User: The target is actinoporin from the sea anemone Exaiptasia diaphana: MSRLKLHTMFTGYDREVAMGVINESGYPWKVLSVYNYEGARDNYKRLPSQVNNNKTLLYRASKPHEPADIDMGACGVIAIYIQGLDKTLAVAYSAAYYDRNLHGGKSRSTQSNCSPPMLSETPNWWNIKIYPGKWLPDYSTYKELYFLERPFEGDSKWHNRSLDSGLKIKGAMSNDGQATLEMHVSRVQ

The starting design is a 64-residue minibinder: SWEEVKAEFRKIDREKEKEIEKLPEKDKKKGERENFMILYRFLMAVKEEAKKAGDKELLSHFRQ

Predicted structure:
Amino acid sequence: MSRLKLHTMFTGYDREVAMGVINESGYPWKVLSVYNYEGARDNYKRLPSQVNNNKTLLYRASKPHEPADIDMGACGVIAIYIQGLDKTLAVAYSAAYYDRNLHGGKSRSTQSNCSPPMLSETPNWWNIKIYPGKWLPDYSTYKELYFLERPFEGDSKWHNRSLDSGLKIKGAMSNDGQATLEMHVSRVQ
Amino acid sequence: SWEEVKAEFRKIDREKEKEIEKLPEKDKKKGERENFMILYRFLMAVKEEAKKAGDKELLSHFRQ
Repeated sequence: MSRLKLHTMFTGYDREVAMGVINESGYPWKVLSVYNYEGARDNYKRLPSQVNNNKTLLYRASKPHEPADIDMGACGVIAIYIQGLDKTLAVAYSAAYYDRNLHGGKSRSTQSNCSPPMLSETPNWWNIKIYPGKWLPDYSTYKELYFLERPFEGDSKWHNRSLDSGLKIKGAMSNDGQATLEMHVSRVQ
Repeated sequence: SWEEVKAEFRKIDREKEKEIEKLPEKDKKKGERENFMILYRFLMAVKEEAKKAGDKELLSHFRQ
């Protein structure tokens, strides 16, 4: 059951991600940066430099203002350094789902069963992975989390996965243009 | 092996990103979309080969 009221963070864009990453890991977190593949930085709240155990990272990404009629979304990767482990937690999110009717539905291509014209029909997705060391995400990080690291669907269902270093993730992302993403990073056991 | 697939994916991506960087700014987004398609098609080809070979361990790395 959700512990956050993330929907109150939306600003009215048809592509937004309102996210909360709850730190139950037992470690303080240092938020390094956000790589924005698409979207504008959230002015609602400055990224905190630190998120202590039992605190929540709140963040909102919204699609770019210009040009507003292009297939653009809210997509990126947040890097969170866990100094006590010397590891970086990479959190990817995407509400880049295009609907030509601008109501969150799907568009189907008639040209190919396997053709990536369906990129505009890719459902919302999220992912999280621990990497060794301290580093900053880039576009390749985003692509790897999408293609190679078994991303979760933004299907409004809770998903679980064991992570490195005795940690686990529990999270859910809604399947709409204004998406909520709630994640709990906690200890195994 | 999945490790070999990831290495080839990264190689393809790096080579295409170098080509995209040389493009005029107005063309870079199109180049990135084309690179996405190339990477997708590469992985789908690997998935199809794994299906033919009955390689369940390799298949476990792919989205449905």

Where does it sit?

Reply: Its first two helices lie against a target helix bearing Lys143, Glu144, Phe147 and Leu148. Binder Trp2, Phe9, Phe36, Leu39, Tyr40 and Leu43 surround the hydrophobic pair, Phe147 and Leu148, while salt bridges engage the charged pair. Target loops around Pro116, Tyr139 and Pro151 border the site. All structures and binding outcomes here come from computation, not measurement.

Each variant is built on the best design so far, the incumbent, and compared with it. Changes are always in the binder, and residues numbered above 64 are always the target's.

User: Binder Lys29 grazes target Tyr37 and Glu38, and Leu43 rests on Phe147 and Leu148. Does K29V+L43F improve predicted binding?

Reply: No, it's roughly neutral, so neither change is kept. Val29 only brushes Asn113, while Phe43 keeps Phe147 and trades Leu148 for Leu119. One hydrophobic contact seems to substitute for another.

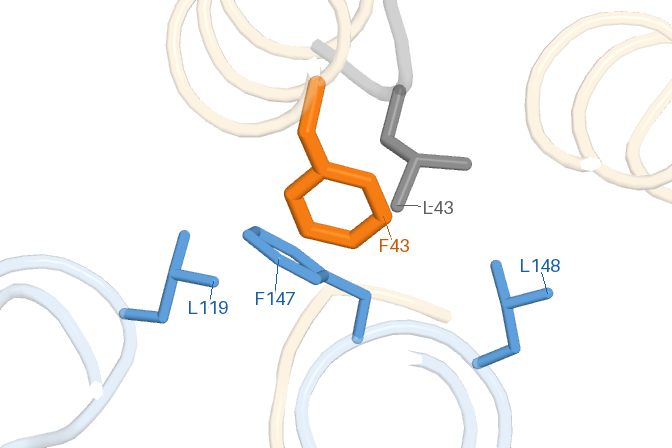
L43F is shown with the old side chain in gray, the new one in orange, and target Leu119, Phe147 and Leu148 in blue. Only one of the repeated predictions is pictured each time, with dashes for its possible hydrogen bonds; some don't hold up in repeat predictions, and the text doesn't count them.

User: Binder Ile38 makes no lasting contact with the target. Should the I38L variant bind worse than the incumbent?

Reply: No, it should bind about the same, and Ile38 stays. Leu38 also makes no lasting contact, which probably explains the tolerance. Binder Arg63 gains a salt bridge to Glu153 without evident benefit.

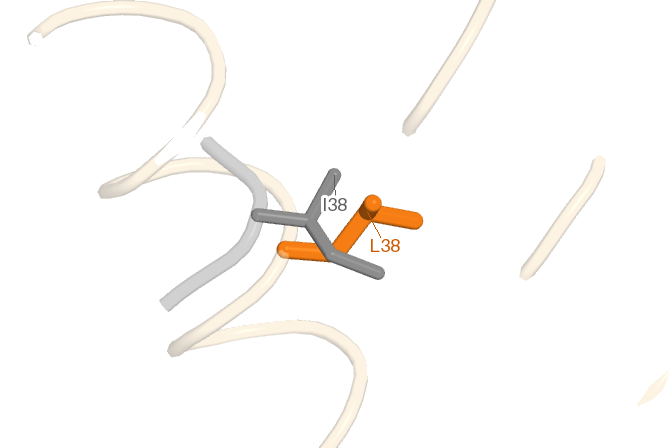
I38L is shown with no target residue near enough to draw.

User: Evaluate the effect on affinity of H61F, where the binder's third-helix histidine just reaches Arg150.

Reply: No discernible effect is predicted, so His61 stays. Phe61 lies more fully against Arg150, but this peripheral contact appears to add little.

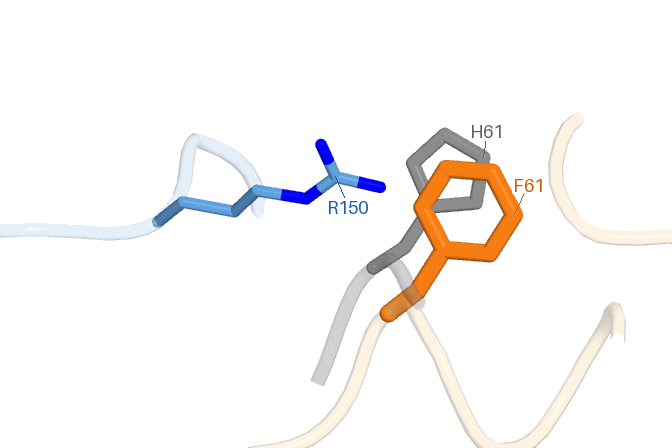
H61F is shown beside target Arg150.

User: Binder Arg10 forms a salt bridge with Glu144, while Arg41 has no regular target partner. Does R10N+R41Y improve binding?

Reply: No, the prediction is roughly neutral, and both arginines stay. Neither new residue engages the target. Binder Asp13 loses its hydrogen bond to Ser140, but new ones join Glu32 to Tyr139 and the Ser60 backbone to Arg150. The salt bridge may be dispensable, or these bonds may offset its loss.

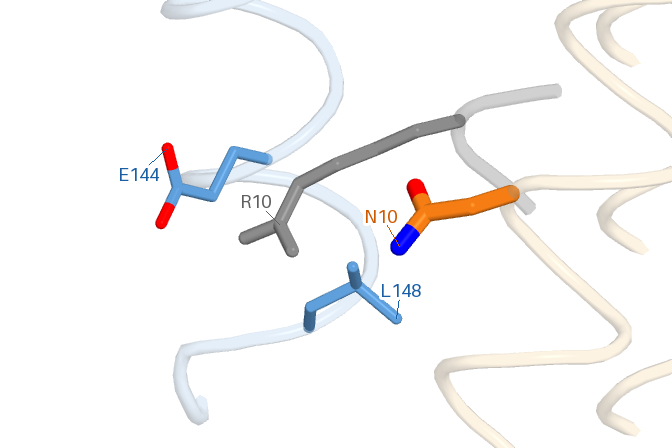
R10N is shown with target Glu144 and Leu148.

User: Binder Phe36 nestles among Tyr139, Tyr142, Lys143, Tyr146 and Phe147, and Leu43 covers the hydrophobic pair. Should F36P+L43F bind worse than the incumbent?

Reply: Yes, it is predicted to bind far worse and is dropped. No reliable bound arrangement emerges. Since L43F is tolerated alongside K29V, proline is the likelier cause: it lacks the backbone hydrogen-bond donor a helix needs and could distort the second helix.

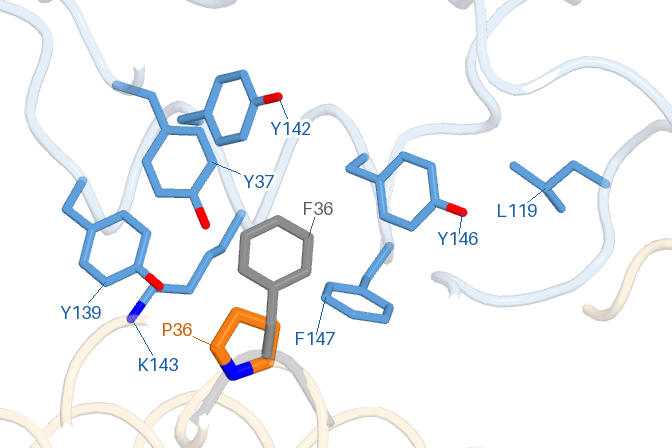
F36P is shown among target Tyr139, Tyr142, Lys143, Tyr146 and Phe147.

User: Binder Glu32 touches Tyr139, Leu39 and Leu43 share Phe147, and His61 skims Arg150. How does E32D+L39I+L43R+H61G affect affinity?

Reply: Predicted affinity falls sharply, and the incumbent stands. The binder cannot be placed with any certainty. Arg43 would bring charge onto a hydrophobic patch, and Gly61 could loosen the third helix, but no single change can be blamed.

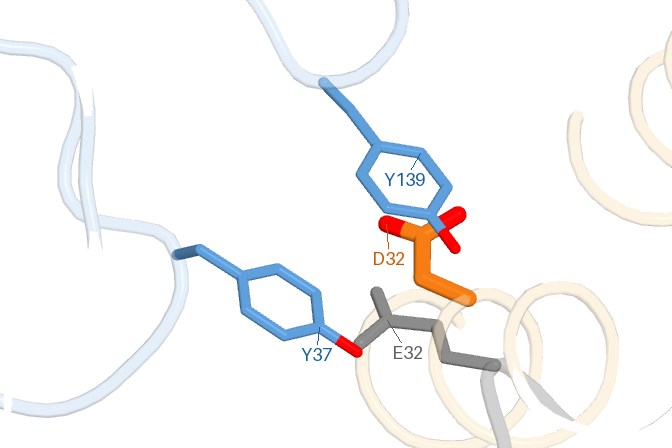
E32D is shown near target Tyr37 and Tyr139.

User: Binder Tyr40 leans on Pro116 and Phe147. Does Y40H improve binding?

Reply: No, it's computed to be roughly neutral, so it is not adopted. The binder shifts, and His40 meets Pro117 and Phe147. The smaller ring apparently does a comparable job against this loop.

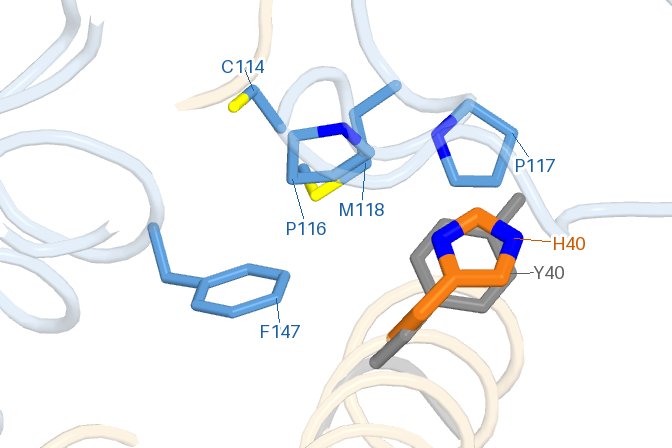
Y40H is shown with target Pro116, Pro117, Met118 and Phe147.

User: Phe9, in the binder's first helix, sits against Phe147 and Leu148. Should F9Y bind worse than the incumbent?

Reply: No, it is expected to bind better, and it becomes the incumbent. Tyr9 retains the same partners, so aromatic packing is preserved. Elsewhere, binder Arg63 gains a salt bridge to Glu153 and Asp13 loses its packing against Lys143. These contacts do not clearly explain the gain.

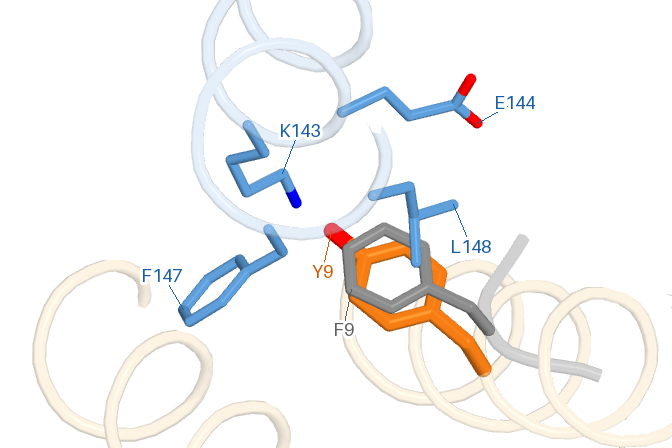
F9Y is shown against target Lys143, Glu144, Phe147 and Leu148.

User: Binder Phe36 now contacts Pro116, Tyr139, Lys143 and Phe147. Evaluate the effect of F36D on affinity.

Reply: Modelled affinity decreases, so the change is rejected. The binder moves, with Asp36 hydrogen-bonding to target Tyr37 and Tyr139 and touching Leu119. Those bonds probably fail to repay the cost of drawing a carboxylate out of water into largely hydrophobic surroundings.

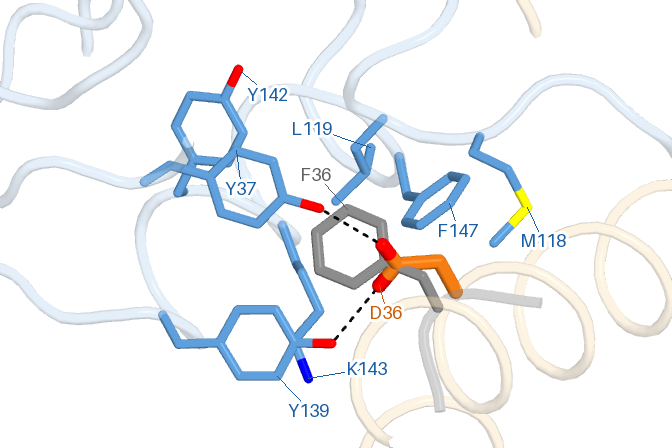
F36D is shown with target Tyr37, Leu119, Tyr139 and Phe147.

User: With binder Tyr9 on the hydrophobic pair and Phe36 in that same niche, does Y9W+F36L improve binding?

Reply: Yes, predicted binding improves, and both changes enter the incumbent. Trp9 spans Lys143 and Glu144 as well as Phe147 and Leu148. Leu36 contacts Asn113, Pro116, Lys143 and Phe147. Binder Lys29 and Tyr40 also gain hydrogen bonds to the backbones of Gln111 and Met118, respectively. Broader coverage of the helix and a closer fit to the loop may both contribute.

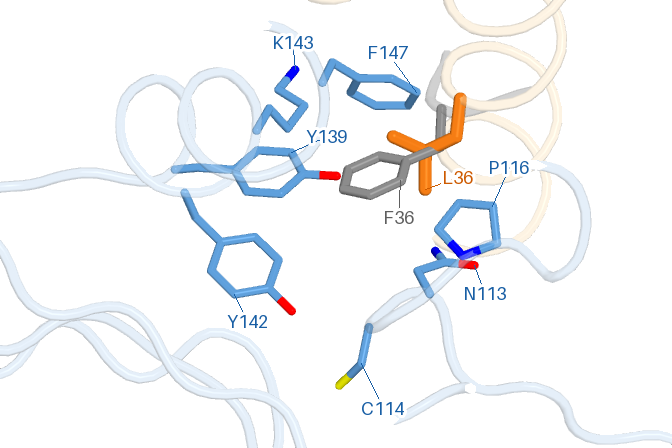
F36L is shown among target Asn113, Pro116, Lys143 and Phe147.

User: Binder Trp9 now stretches from Lys143 to Leu148. Should W9F bind worse than the incumbent?

Reply: Yes, worse in the predictions, so Trp9 stays. Phe9 reaches only Phe147 and Leu148. The binder also loses the Lys29 bond to Gln111, the Glu32 salt bridge to Lys143 and the Leu36 contact with Asn113. In this setting, the larger ring seems to help seat both helices.

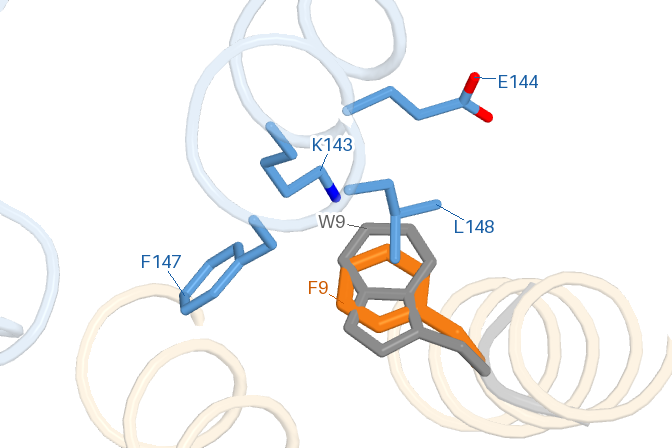
W9F is shown beside target Lys143, Glu144, Phe147 and Leu148.

User: Binder Asn35 only grazes Lys143, which Trp9 also contacts. Evaluate the effect of W9F+N35L on affinity.

Reply: Computed affinity decreases, and neither change is kept. Leu35 still only grazes Lys143, Phe9 again covers just the hydrophobic pair, and the hydrogen bonds to Gln111 and Met118 disappear. Leucine there seems too marginal to compensate.

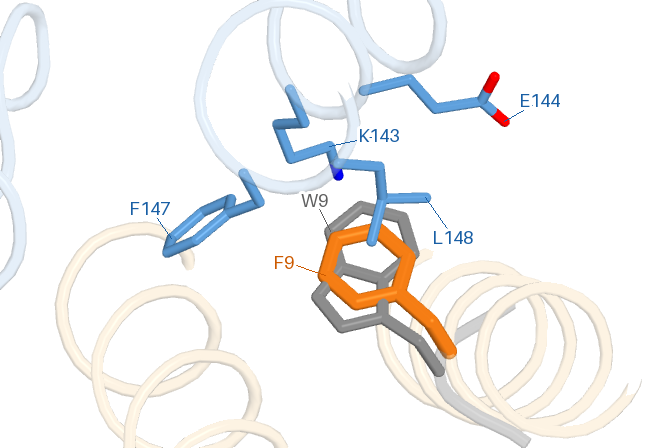
W9F is shown in this variant with target Lys143, Glu144, Phe147 and Leu148.

User: Binder Glu17 and Glu32 both pair with Lys143, and Glu32 also bonds to Tyr139. Leu43 covers the hydrophobic pair, and His61 skims Arg150. Does E17Q+E32S+L43T+H61Q improve binding?

Reply: No, it makes predicted binding worse, and the incumbent holds. Gln17 and the Ser32 backbone contact Tyr139, but both salt bridges are gone. Thr43 scarcely reaches Phe147, and Gln61 remains marginal. Weaker charge pairing and thinner hydrophobic cover are both plausible causes.

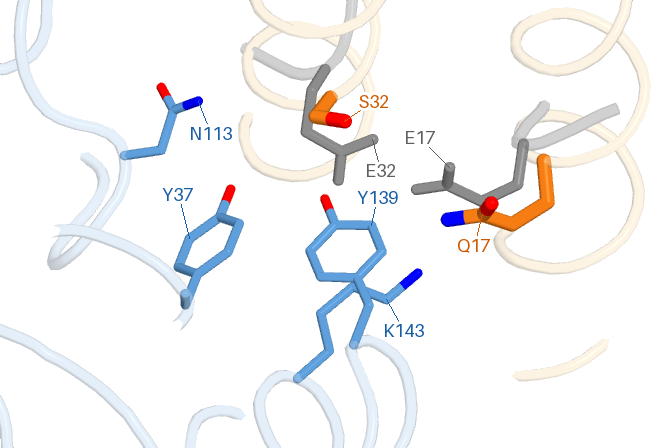
E32S and E17Q are shown with target Tyr37, Asn113, Tyr139 and Lys143.

User: Binder Leu36 touches Asn113, Pro116, Lys143 and Phe147. Should L36G bind worse than the incumbent?

Reply: No, it is expected to bind about the same, and Leu36 stays. Gly36 hardly meets Phe147, but the binder shifts, and its Arg33 gains packing against Met118 and a salt bridge to Glu121. These may compensate, suggesting that lost bulk alone does not explain the proline and aspartate results.

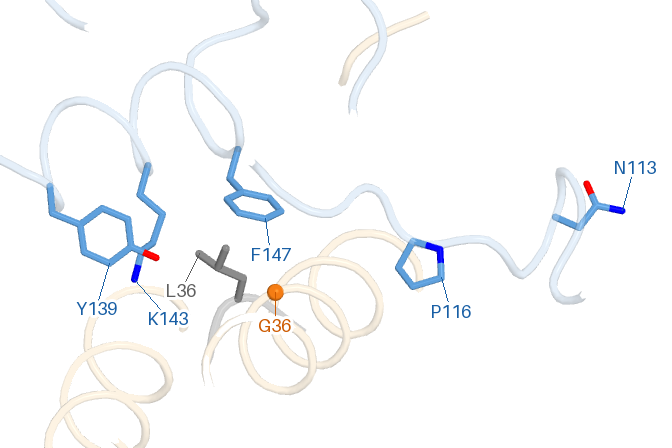
L36G is shown with target Asn113, Pro116, Lys143 and Phe147.

User: Binder Lys6 rests on Leu148, while Lys29 lies against Met72 and Gln111 and bonds to the latter's backbone. What does K6V+K29S do to affinity?

Reply: Predicted affinity decreases, so both lysines stay. Val6 still touches Leu148, but Ser29 has no stable partner, and binder Met37 and Tyr40 lose interactions with Met118. Serine is probably too short to hold the loop, though K6V may contribute. The earlier, tolerated K29V occurs in a design without this loop bond.

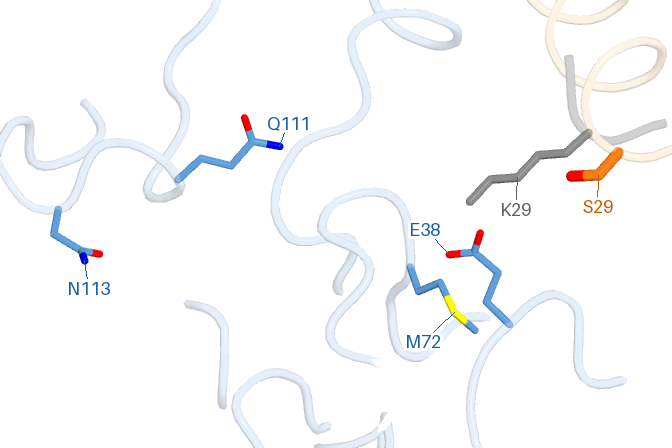
K29S is shown near target Glu38, Met72, Gln111 and Asn113.

User: Binder Trp9 spans the target helix, Glu17 pairs with Lys143, Met37 touches Met118, and Tyr40 contacts Met118 and Leu119. Does W9F+E17R+M37L+Y40H improve binding?

Reply: Yes, modelled binding improves, making this the incumbent. Phe9 now reaches Lys143 and Glu144 as well as the hydrophobic pair. Arg17 lies against Tyr139, Leu37 against Pro117, and His40 against Pro117 and Met118. Binder Lys29 gains a salt bridge and a hydrogen bond to Asp71, while Glu32 leaves Tyr139.

Alone, W9F is unfavorable and Y40H is neutral in an earlier design. The combination may seat the binder so that phenylalanine covers what previously takes tryptophan, but no one change can be credited.

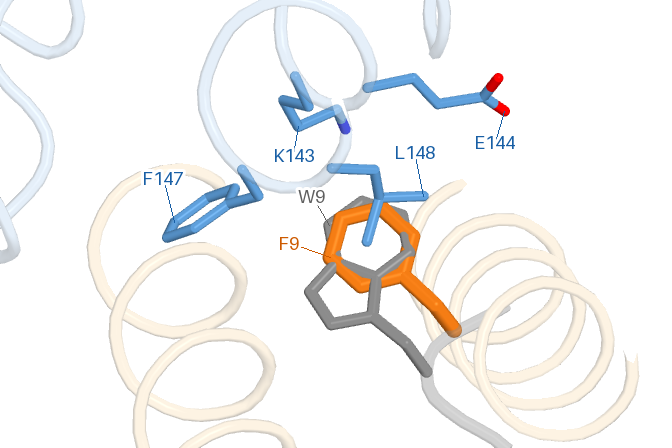
W9F is shown facing target Lys143, Glu144, Phe147 and Leu148.

User: Binder Arg17 touches Tyr139, and Leu43 still covers Phe147 and Leu148. Should R17L+L43K bind worse than the incumbent?

Reply: Yes, far worse by prediction, so it is discarded. Leu17 retains Tyr139, while Lys43 keeps Phe147, leaves Leu148 and bonds to the Tyr146 backbone. The binder shifts, and its Arg10 loses the salt bridge to Glu144. As with the variant containing L43R, charge on the hydrophobic patch is the likely problem, although neither variant isolates it.

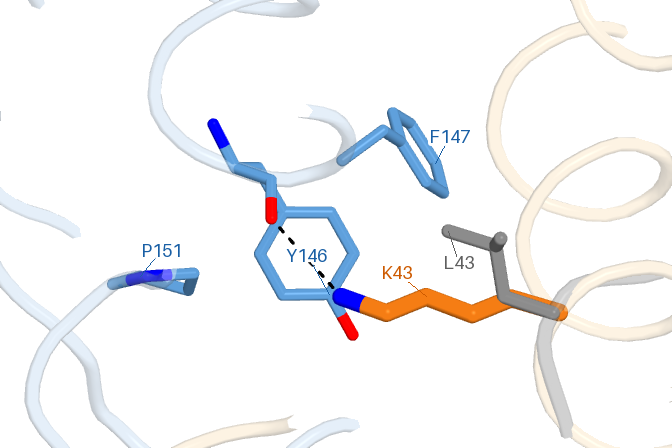
L43K is shown with target Tyr146, Phe147 and Pro151, with the old binder overlaid on the new pose.

User: Which design is best overall?

Reply: The one carrying E17R+F36L+M37L+Y40H relative to the start, with position 9 back at phenylalanine. It is predicted to bind far better than the starting design.

Its sequence is: SWEEVKAEFRKIDREKRKEIEKLPEKDKKKGERENLLILHRFLMAVKEEAKKAGDKELLSHFRQ

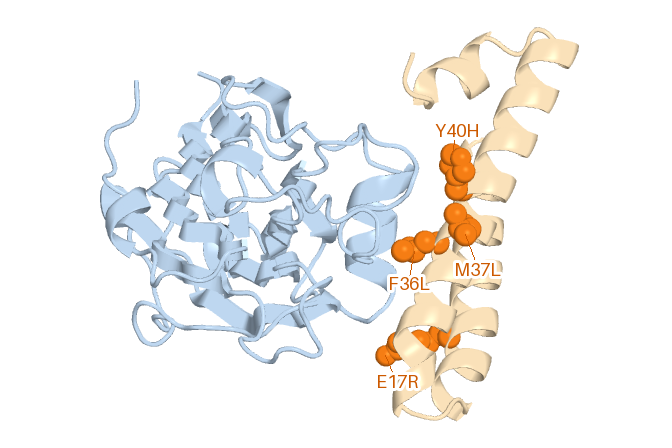
The final complex is shown with the target in pale blue, the binder in pale orange, and side chains that differ from the start as orange spheres.

User: What does this target want from a binder?

Reply: The predictions favor hydrophobic cover over target Phe147 and Leu148, supplied by binder Trp2, Leu36, Leu39, Leu43 and an aromatic ring at position 9. The best ring depends on its surroundings, and the leading designs extend it over Lys143 and Glu144.

Around that core, they favor complementary charges: binder Asp13 and Glu32 for Lys143, a long Lys29 for Asp71 or the Gln111 backbone, and, less critically, Arg10 for Glu144. Binder Arg17 against Tyr139, with Leu37 and His40 against Pro117, is supported as part of a combination.

They argue against proline or aspartate at position 36 and, on evidence from combined changes, against charged or small polar residues at 43 and shortening Lys29 once it holds a loop. The changes tried at binder positions 38, 41 and 61 offer no predicted gain.